A tryptophan, its broad indole ring set on a helix among tyrosine, isoleucine and arginine side chains, was the most distinctive residue of the site studied here. The target was a sigma factor from Micromonospora, or possibly one domain of it, and the binder was a 92-residue minibinder.

Target sequence: MDEDERARLAEFVGSRTPALMRVAYLLTGDRNAAEDLFQSALARTIPKWETIRHADPEGYLRVVMYREQISWWRRLHGGSATDAAPR

Starting binder: MSRLERLLEKAEAVFRAMESSPDPEERELGRERREFFYVPLPRGFAIALRRFLEAPPEERERAWRAFKEDVELILDLHDEGLDMEAEELARR

Structure prediction before any mutation:
């Protein structure tokens, strides 16, 4: 990721974190869990940033958080951990 | 028809299609997705309601508007999740 793309990612994160944290909180019900969910989703997004920034990066992050919470829910009920990112 | 009713109709159509697939793995995935869908939806509403009820009385009108926005956001999230499942199903 070149310096220009890094700057665009940083600007996106700075401006959209409040909205995305609201989504994470509504999914988890706990501020610390919401922060972990958002940070996990962001980490999965960074390798794909150059591709997704031209479409809908906020929408992509919502989907990632939703699917990550599905994985979390399954670990609590199914006894197996999954780290698979959404496609 | 209400937004929630349309979402529930859409969900049922998607899950029924998955559960009717000739692929047993897709049928099992459909059952898992159905179970997940019907658990987090009311939980999300309960989370939003708790936030509203915890607001101080002097902030009640603002908290009510925020609650309505949270409800719409919860519906958006599940609607987007269903679109994703429907799109994946159509590619098969």
């Amino acid at each position: 990721m070149d310096e220009d793309e890094r700057a665009r990612l940083a600007e996106f994160v700075g401006s959209r974190t409040p909205a995305l944290m609201r989504v994470a909180y509504l999914l988890t019900g706990d501020r610390n869990a919401a922060e972990d969910l958002f940070q996990s989703a962001l980490a999965r997004t960074i390798p794909k940033w150059e591709t997704i920034r031209h479409a809908d990066p906020e929408g992509y992050l919502r989907v990632v958080m939703y699917r990550e919470q599905i994985s979390w829910w399954r670990r609590l009920h199914g006894g197996s951990a999954t780290d698979a990112a959404p496609r | 028809m209400s937004r929630l009713e349309r979402l529930l109709e859409k969900a049922e159509a998607v899950f029924r299609a998955m559960e009717s697939s000739p692929d047993p793995e897709e049928r099992e995935l459909g059952r898992e997705r159905r179970e997940f869908f019907y658990v987090p939806l009311p939980r999300g509403f309960a989370i939003a309601l708790r936030r509203f009820l915890e607001a101080p009385p002097e902030e009640r009108e603002r908290a009510w508007r925020a609650f309505k926005e949270d409800v719409e956001l919860i519906l958006d999230l599940h609607d987007e999740g269903l679109d994703m499942e429907a799109e994946e199903l159509a590619r098969r």

All structures and binding outcomes below were predicted by computation, and none was measured. At each step, a script made one or two swaps in the running best, and the variant was compared with that design.

## Step 1: R51E

R51E reversed a charge on binder helix 2. The arginine had no assignable partner, because the starting design could not be placed reliably on the target. Predicted binding was improved, and the variant became the running best. E51 formed a salt bridge with target R22, which probably helped anchor an otherwise marginal interface.

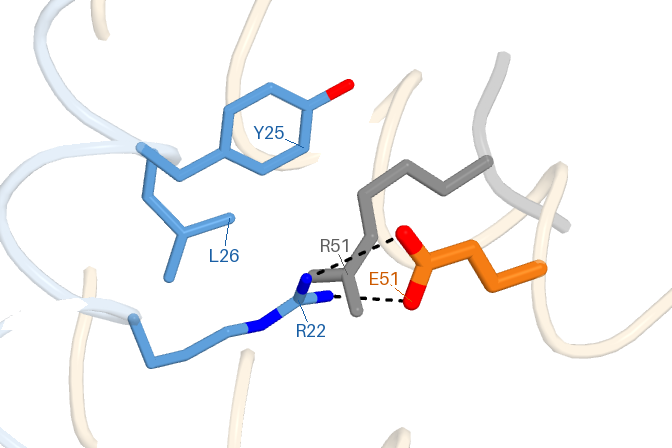
R51E near target R22, Y25 and L26, with the old side chain in gray, the new one in orange and target residues in blue. In every panel, a dashed line is a polar contact in that particular model; the description keeps to bonds found in a majority of the models.

## Step 2: I74F

I74F put an aromatic ring on binder helix 3, where isoleucine had rested against target L26. The variant was predicted to bind worse and was dropped. It had no dependable pose, so no new contacts could be read. The rigid, bulkier ring may have fitted poorly beside L26.

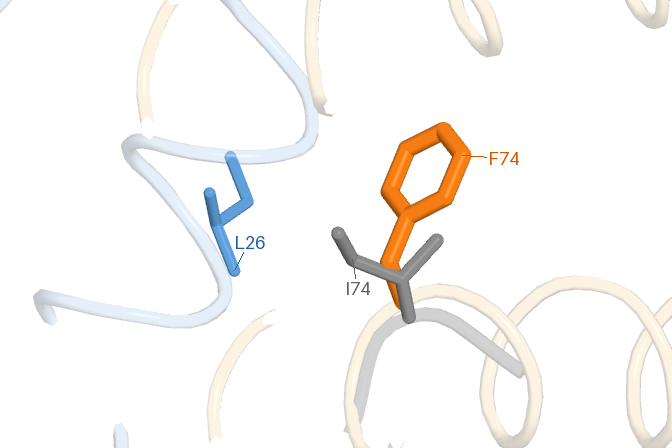
I74F beside target L26.

## Step 3: G44D/I47G

Both swaps lay on binder helix 2, where G44 had grazed target L26 and I47 had covered target Y25 and L26. The modelled interface deteriorated sharply, and the pair was discarded. The binder's placement again became uncertain. Bringing a charge near a leucine, removing a hydrophobic side chain or loosening the helix with glycine could each have been responsible.

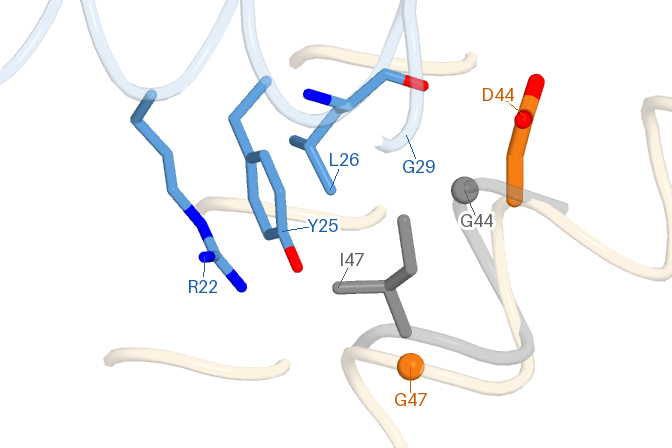
G44D/I47G superimposed on the earlier pose, with target R22, Y25, L26 and G29.

## Step 4: I74L

I74L exchanged the isoleucine contacting target L26 for its isomer. Predicted binding was essentially unchanged, and I74 stayed. Leucine kept the L26 contact. Binder F37 and P40 reached target Y66 and binder R33 neared target R67, while binder L73 left L26 and binder R43 lost its hydrogen bond to the target L27 backbone. Together with step 2, this suggested that position 74 suited a medium-sized aliphatic side chain.

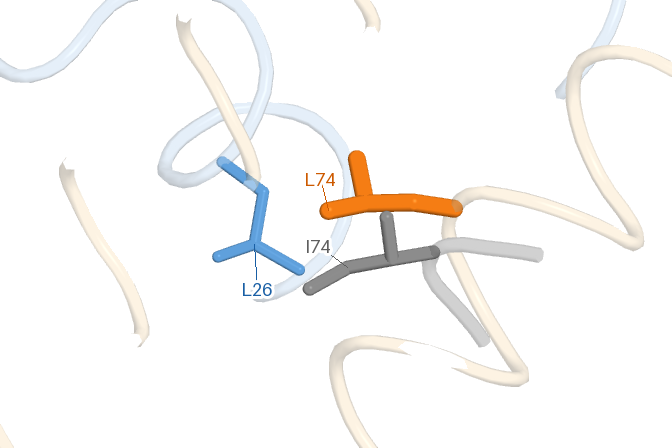
I74L beside target L26.

## Step 5: E51Q

E51Q neutralized the binder glutamate that had paired with target R22. Predicted binding was reduced, so E51 was retained. Glutamine only brushed target Y25, and the hydrogen bond from binder R43 to the target L27 backbone disappeared. Since the two side chains are similar in size, the design at this stage appeared to depend on the charge.

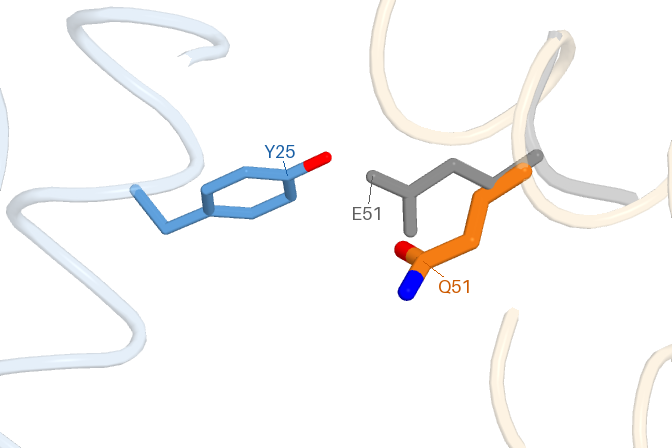
E51Q near target Y25, with the old binder superimposed on the new pose.

## Step 6: P40F

P40F replaced a proline in binder helix 2 that had made only glancing contact with target L26 and L27. The modelled interface improved greatly, and this variant took over as the running best. F40 lay against target Q69 and W73. Binder I47 reached target G29, and binder E51 and H78 gained hydrogen bonds to target Y25 and Y66, respectively, although binder R43 lost its bond to the L27 backbone. The ring probably supplied a broad nonpolar partner for the tryptophan, and removing proline may also have steadied the helix.

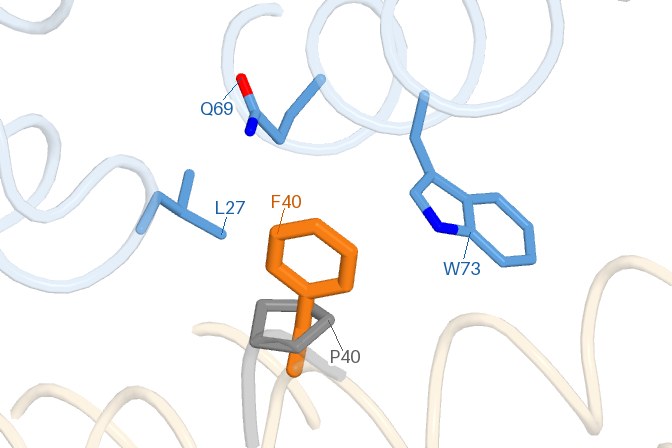
P40F with target L27, Q69 and W73.

## Step 7: F36R/F40K

F36R/F40K placed positive charges on neighboring turns of binder helix 2. F36 had contacted target Y66, Q69, I70 and W73, and F40 had shared Q69 and W73. This variant was predicted to bind far worse and was set aside.

The binder shifted. R36 hydrogen-bonded to the target Q69 backbone and touched I70 and W72, while K40 bonded to target Q69 and the L27 backbone and also touched I70. Binder E85 and E88 found new partners, but binder E32 lost its salt bridge with target R74. The new polar contacts apparently could not replace aromatic packing on this largely hydrophobic patch.

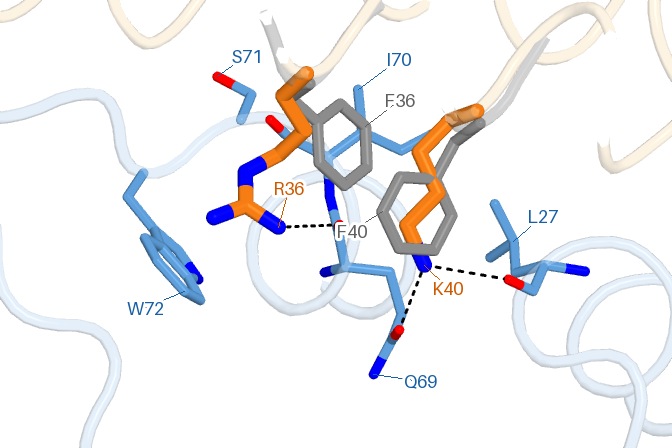
F36R/F40K with target L27, Q69, I70 and W72, the old binder superimposed on the new pose.

## Step 8: E35A/E51R

E35A shortened a binder side chain that had leaned on target W73. E51R restored the original arginine where glutamate had formed a salt bridge with target R22 and a hydrogen bond with Y25. Predicted binding was about the same, and the running best stood.

A35 still touched W73, and R51 lay against Y25 despite the nearby positive charge of R22. Binder E69 now paired with R22, the binder A66 backbone hydrogen-bonded to it, and binder R50 bonded to the target G29 backbone. With F40 present and other partners available for R22, E51 seemed to have become dispensable.

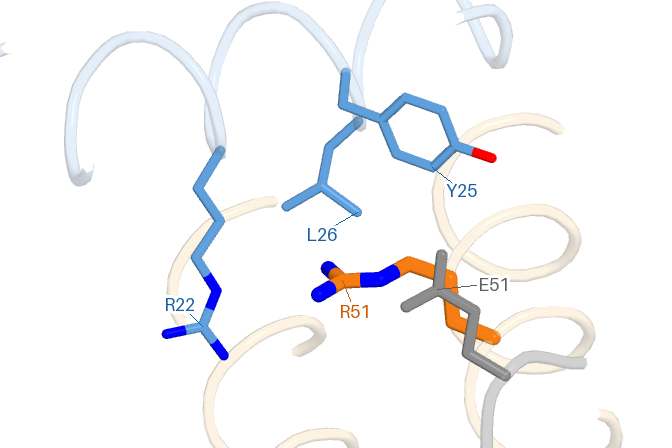
E51R with target R22, Y25 and L26.

## Step 9: F36R

F36R alone replaced the binder ring that had been seated among target Y66, Q69, I70 and W73. Predicted binding was greatly reduced, and F36 was kept. The pose moved, with R36 touching target I70 and W72 and hydrogen-bonding to the backbone of Q69 and I70. Binder F40 gained target I70, but both it and binder E35 lost W73. This swap was thus enough to cause a large loss without F40K, probably because F36 held the surrounding contacts in register.

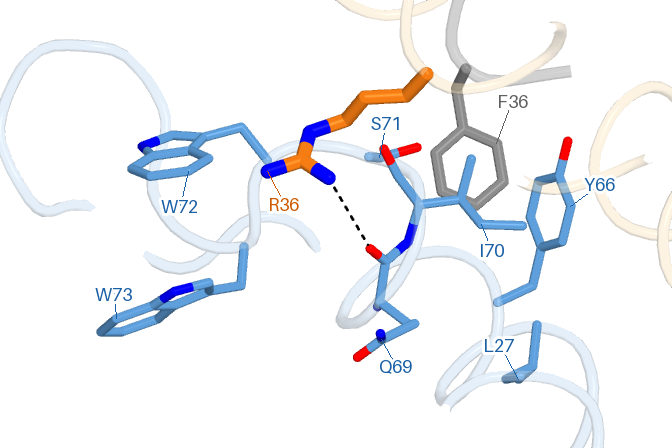
F36R with target Y66, Q69, I70, W72 and W73.

## Step 10: D70E

D70E lengthened an acidic side chain on binder helix 3 that had paired with target R22 and touched L26. The modelled interface deteriorated, and the swap was not adopted. E70 kept both contacts, but binder E51 lost its hydrogen bond to target Y25. The contacts explained little here, though the shorter aspartate may have fitted with less strain.

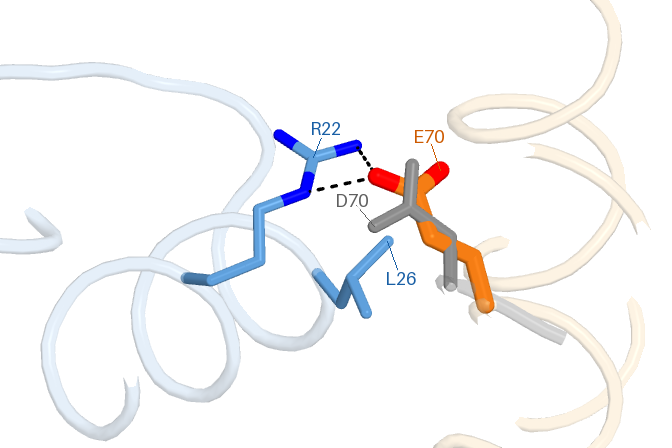
D70E with target R22 and L26.

## Step 11: E80Y/E88A

E80Y/E88A removed two acids from binder helix 3, where E80 had formed a salt bridge with target R62 and E88 with target R67. The resulting design was predicted to bind worse and went no further. Y80 lay against target R62 and V63, A88 had no lasting partner, and binder E85 also lost its bridge to R67. Weaker charge pairing was a plausible cause, but neither swap was tested alone.

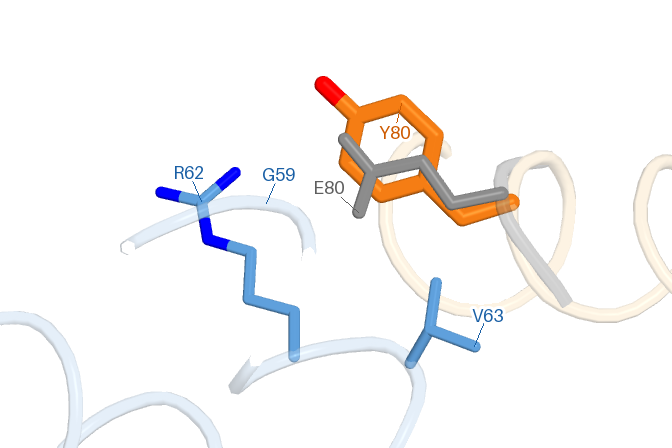
E80Y with target G59, R62 and V63.

## Step 12: R33H/L73T

Binder R33 had touched target I70 near the like charge of R67, and binder L73 had contacted target R22, V23 and L26. R33H/L73T left predicted binding roughly unchanged and was not carried forward. H33 touched target Y66 and I70 and hydrogen-bonded to Y66, whereas T73 retained only L26. Binder V39 replaced E35 against target W73, and binder E85 lost its bridge to R67. Relief of repulsion may have offset lost packing, or both swaps may have mattered little.

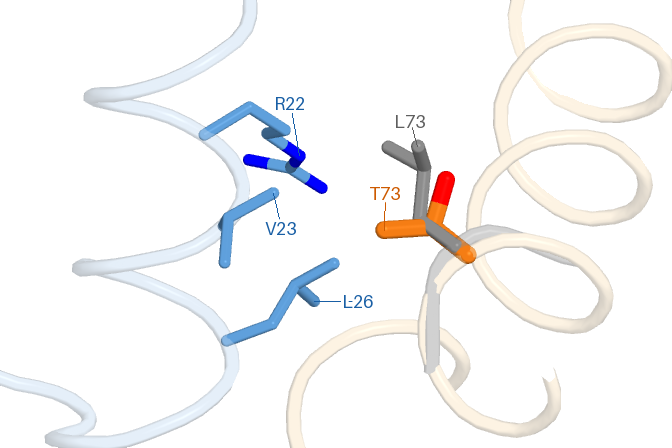
L73T with target R22, V23 and L26.

## Step 13: F36H/E88R

F36H/E88R altered both the binder ring contacting target Y66, Q69, I70 and W73 and a binder acid paired with target R67. A large reduction in predicted binding followed, and the variant was dropped. H36 still touched Y66, I70 and W73 and hydrogen-bonded to Q69, while R88 made no persistent contact. The smaller, more polar ring, the lost salt bridge or both could have accounted for the decline.

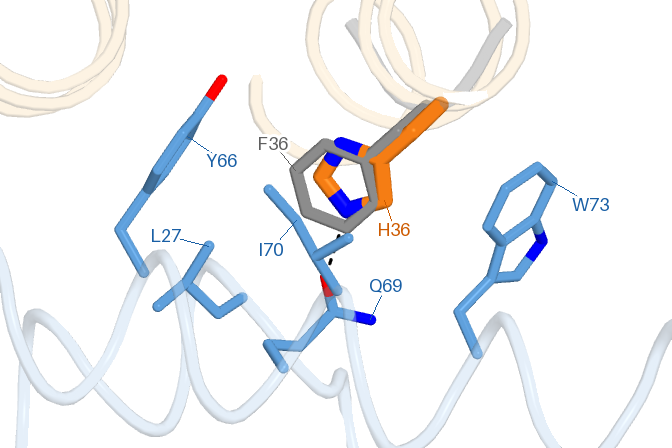
F36H with target Y66, Q69, I70 and W73.

## Step 14: E51R/H78F

Before E51R/H78F, binder E51 had paired with target R22 and hydrogen-bonded to Y25, and binder H78 had both touched and hydrogen-bonded to target Y66. The variant was predicted to bind better and became the running best.

F78 gave up the hydrogen bond but spanned target L27 and Y66. As in step 8, R51 lay against Y25 near R22, and binder E69 and the A66 backbone engaged R22. Added hydrophobic contact from F78 was a reasonable explanation, although that swap was never isolated.

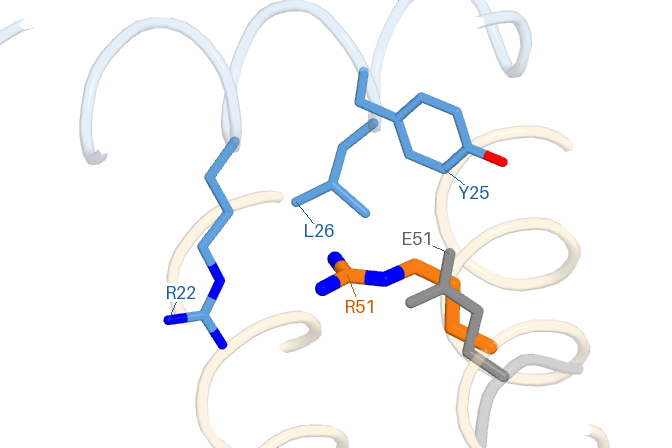
E51R with target R22, Y25 and L26.

## Step 15: F36W/A48V

F36W/A48V enlarged two side chains on binder helix 2. F36 had nestled against target Y66, Q69, I70 and W73, and A48 had just reached target L26. The modelled interface deteriorated markedly, and neither swap was kept. Both new residues had the same partners as before, but binder D70 lost target L26, and binder R51 and A66 drew away from target R22. Extra bulk at either position may have pushed that end of the interface apart.

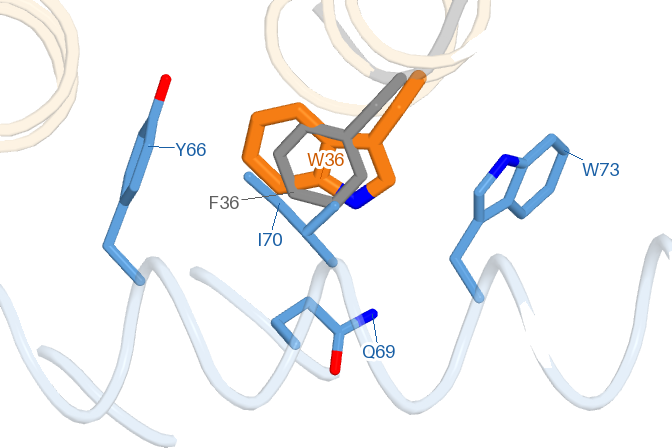
F36W with target Y66, Q69, I70 and W73.

## Step 16: D76R/L77I

D76R/L77I changed adjacent residues on binder helix 3. D76 had lacked a consistent partner, while L77 had contacted target V23, L27, R62 and Y66. Predicted binding was improved, and both swaps were retained. R76 lay along target R62 despite their like charges, and I77 kept only V23 and L27. Arginines can stack on each other, but these contacts did not clearly explain the gain or show which swap produced it.

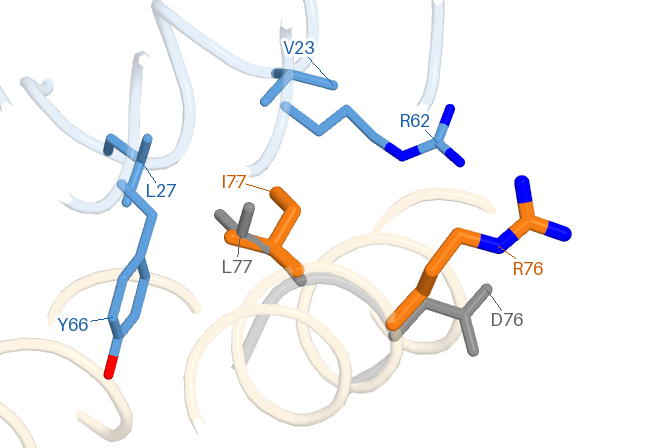
D76R/L77I with target V23, L27, R62 and Y66.

## The resulting design

The step 16 variant was the overall best, with a confidently modelled interface and far better predicted binding than the start. It carried P40F/D76R/L77I/H78F, position 51 having returned to arginine.

Final binder: MSRLERLLEKAEAVFRAMESSPDPEERELGRERREFFYVFLPRGFAIALRRFLEAPPEERERAWRAFKEDVELILRIFDEGLDMEAEELARR

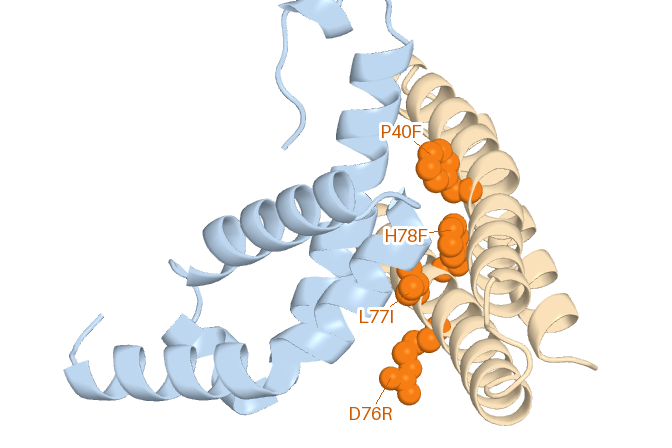
The final complex, with the target in pale blue, the binder in pale orange and side chains that differ from the start as orange spheres.

## What the predictions favored

The predictions favored phenylalanines at binder positions 36 and 40, covering the target patch of Y66, Q69, I70 and W73. P40F gave the clearest single gain. Every variant that replaced F36 was predicted to bind far worse, although only arginine was tested alone.

Around target V23, Y25, L26 and L27, the models favored hydrophobic side chains: binder I47, isoleucine or leucine at 74, and I77 and F78, the last two each introduced alongside another swap. Phenylalanine at 74 and the G44D/I47G pair were changes to avoid.

The target's arginines were met by binder acids, with E69 and D70 at R22, E80 at R62, E85 and E88 at R67, and E32 at R74. The predictions preferred aspartate to glutamate at 70 and disfavored losing E80 and E88 together. Charge matching was not absolute, however. Glutamate at 51 helped the early design, but once F40 was in place, the models accommodated arginine at both 51 and 76.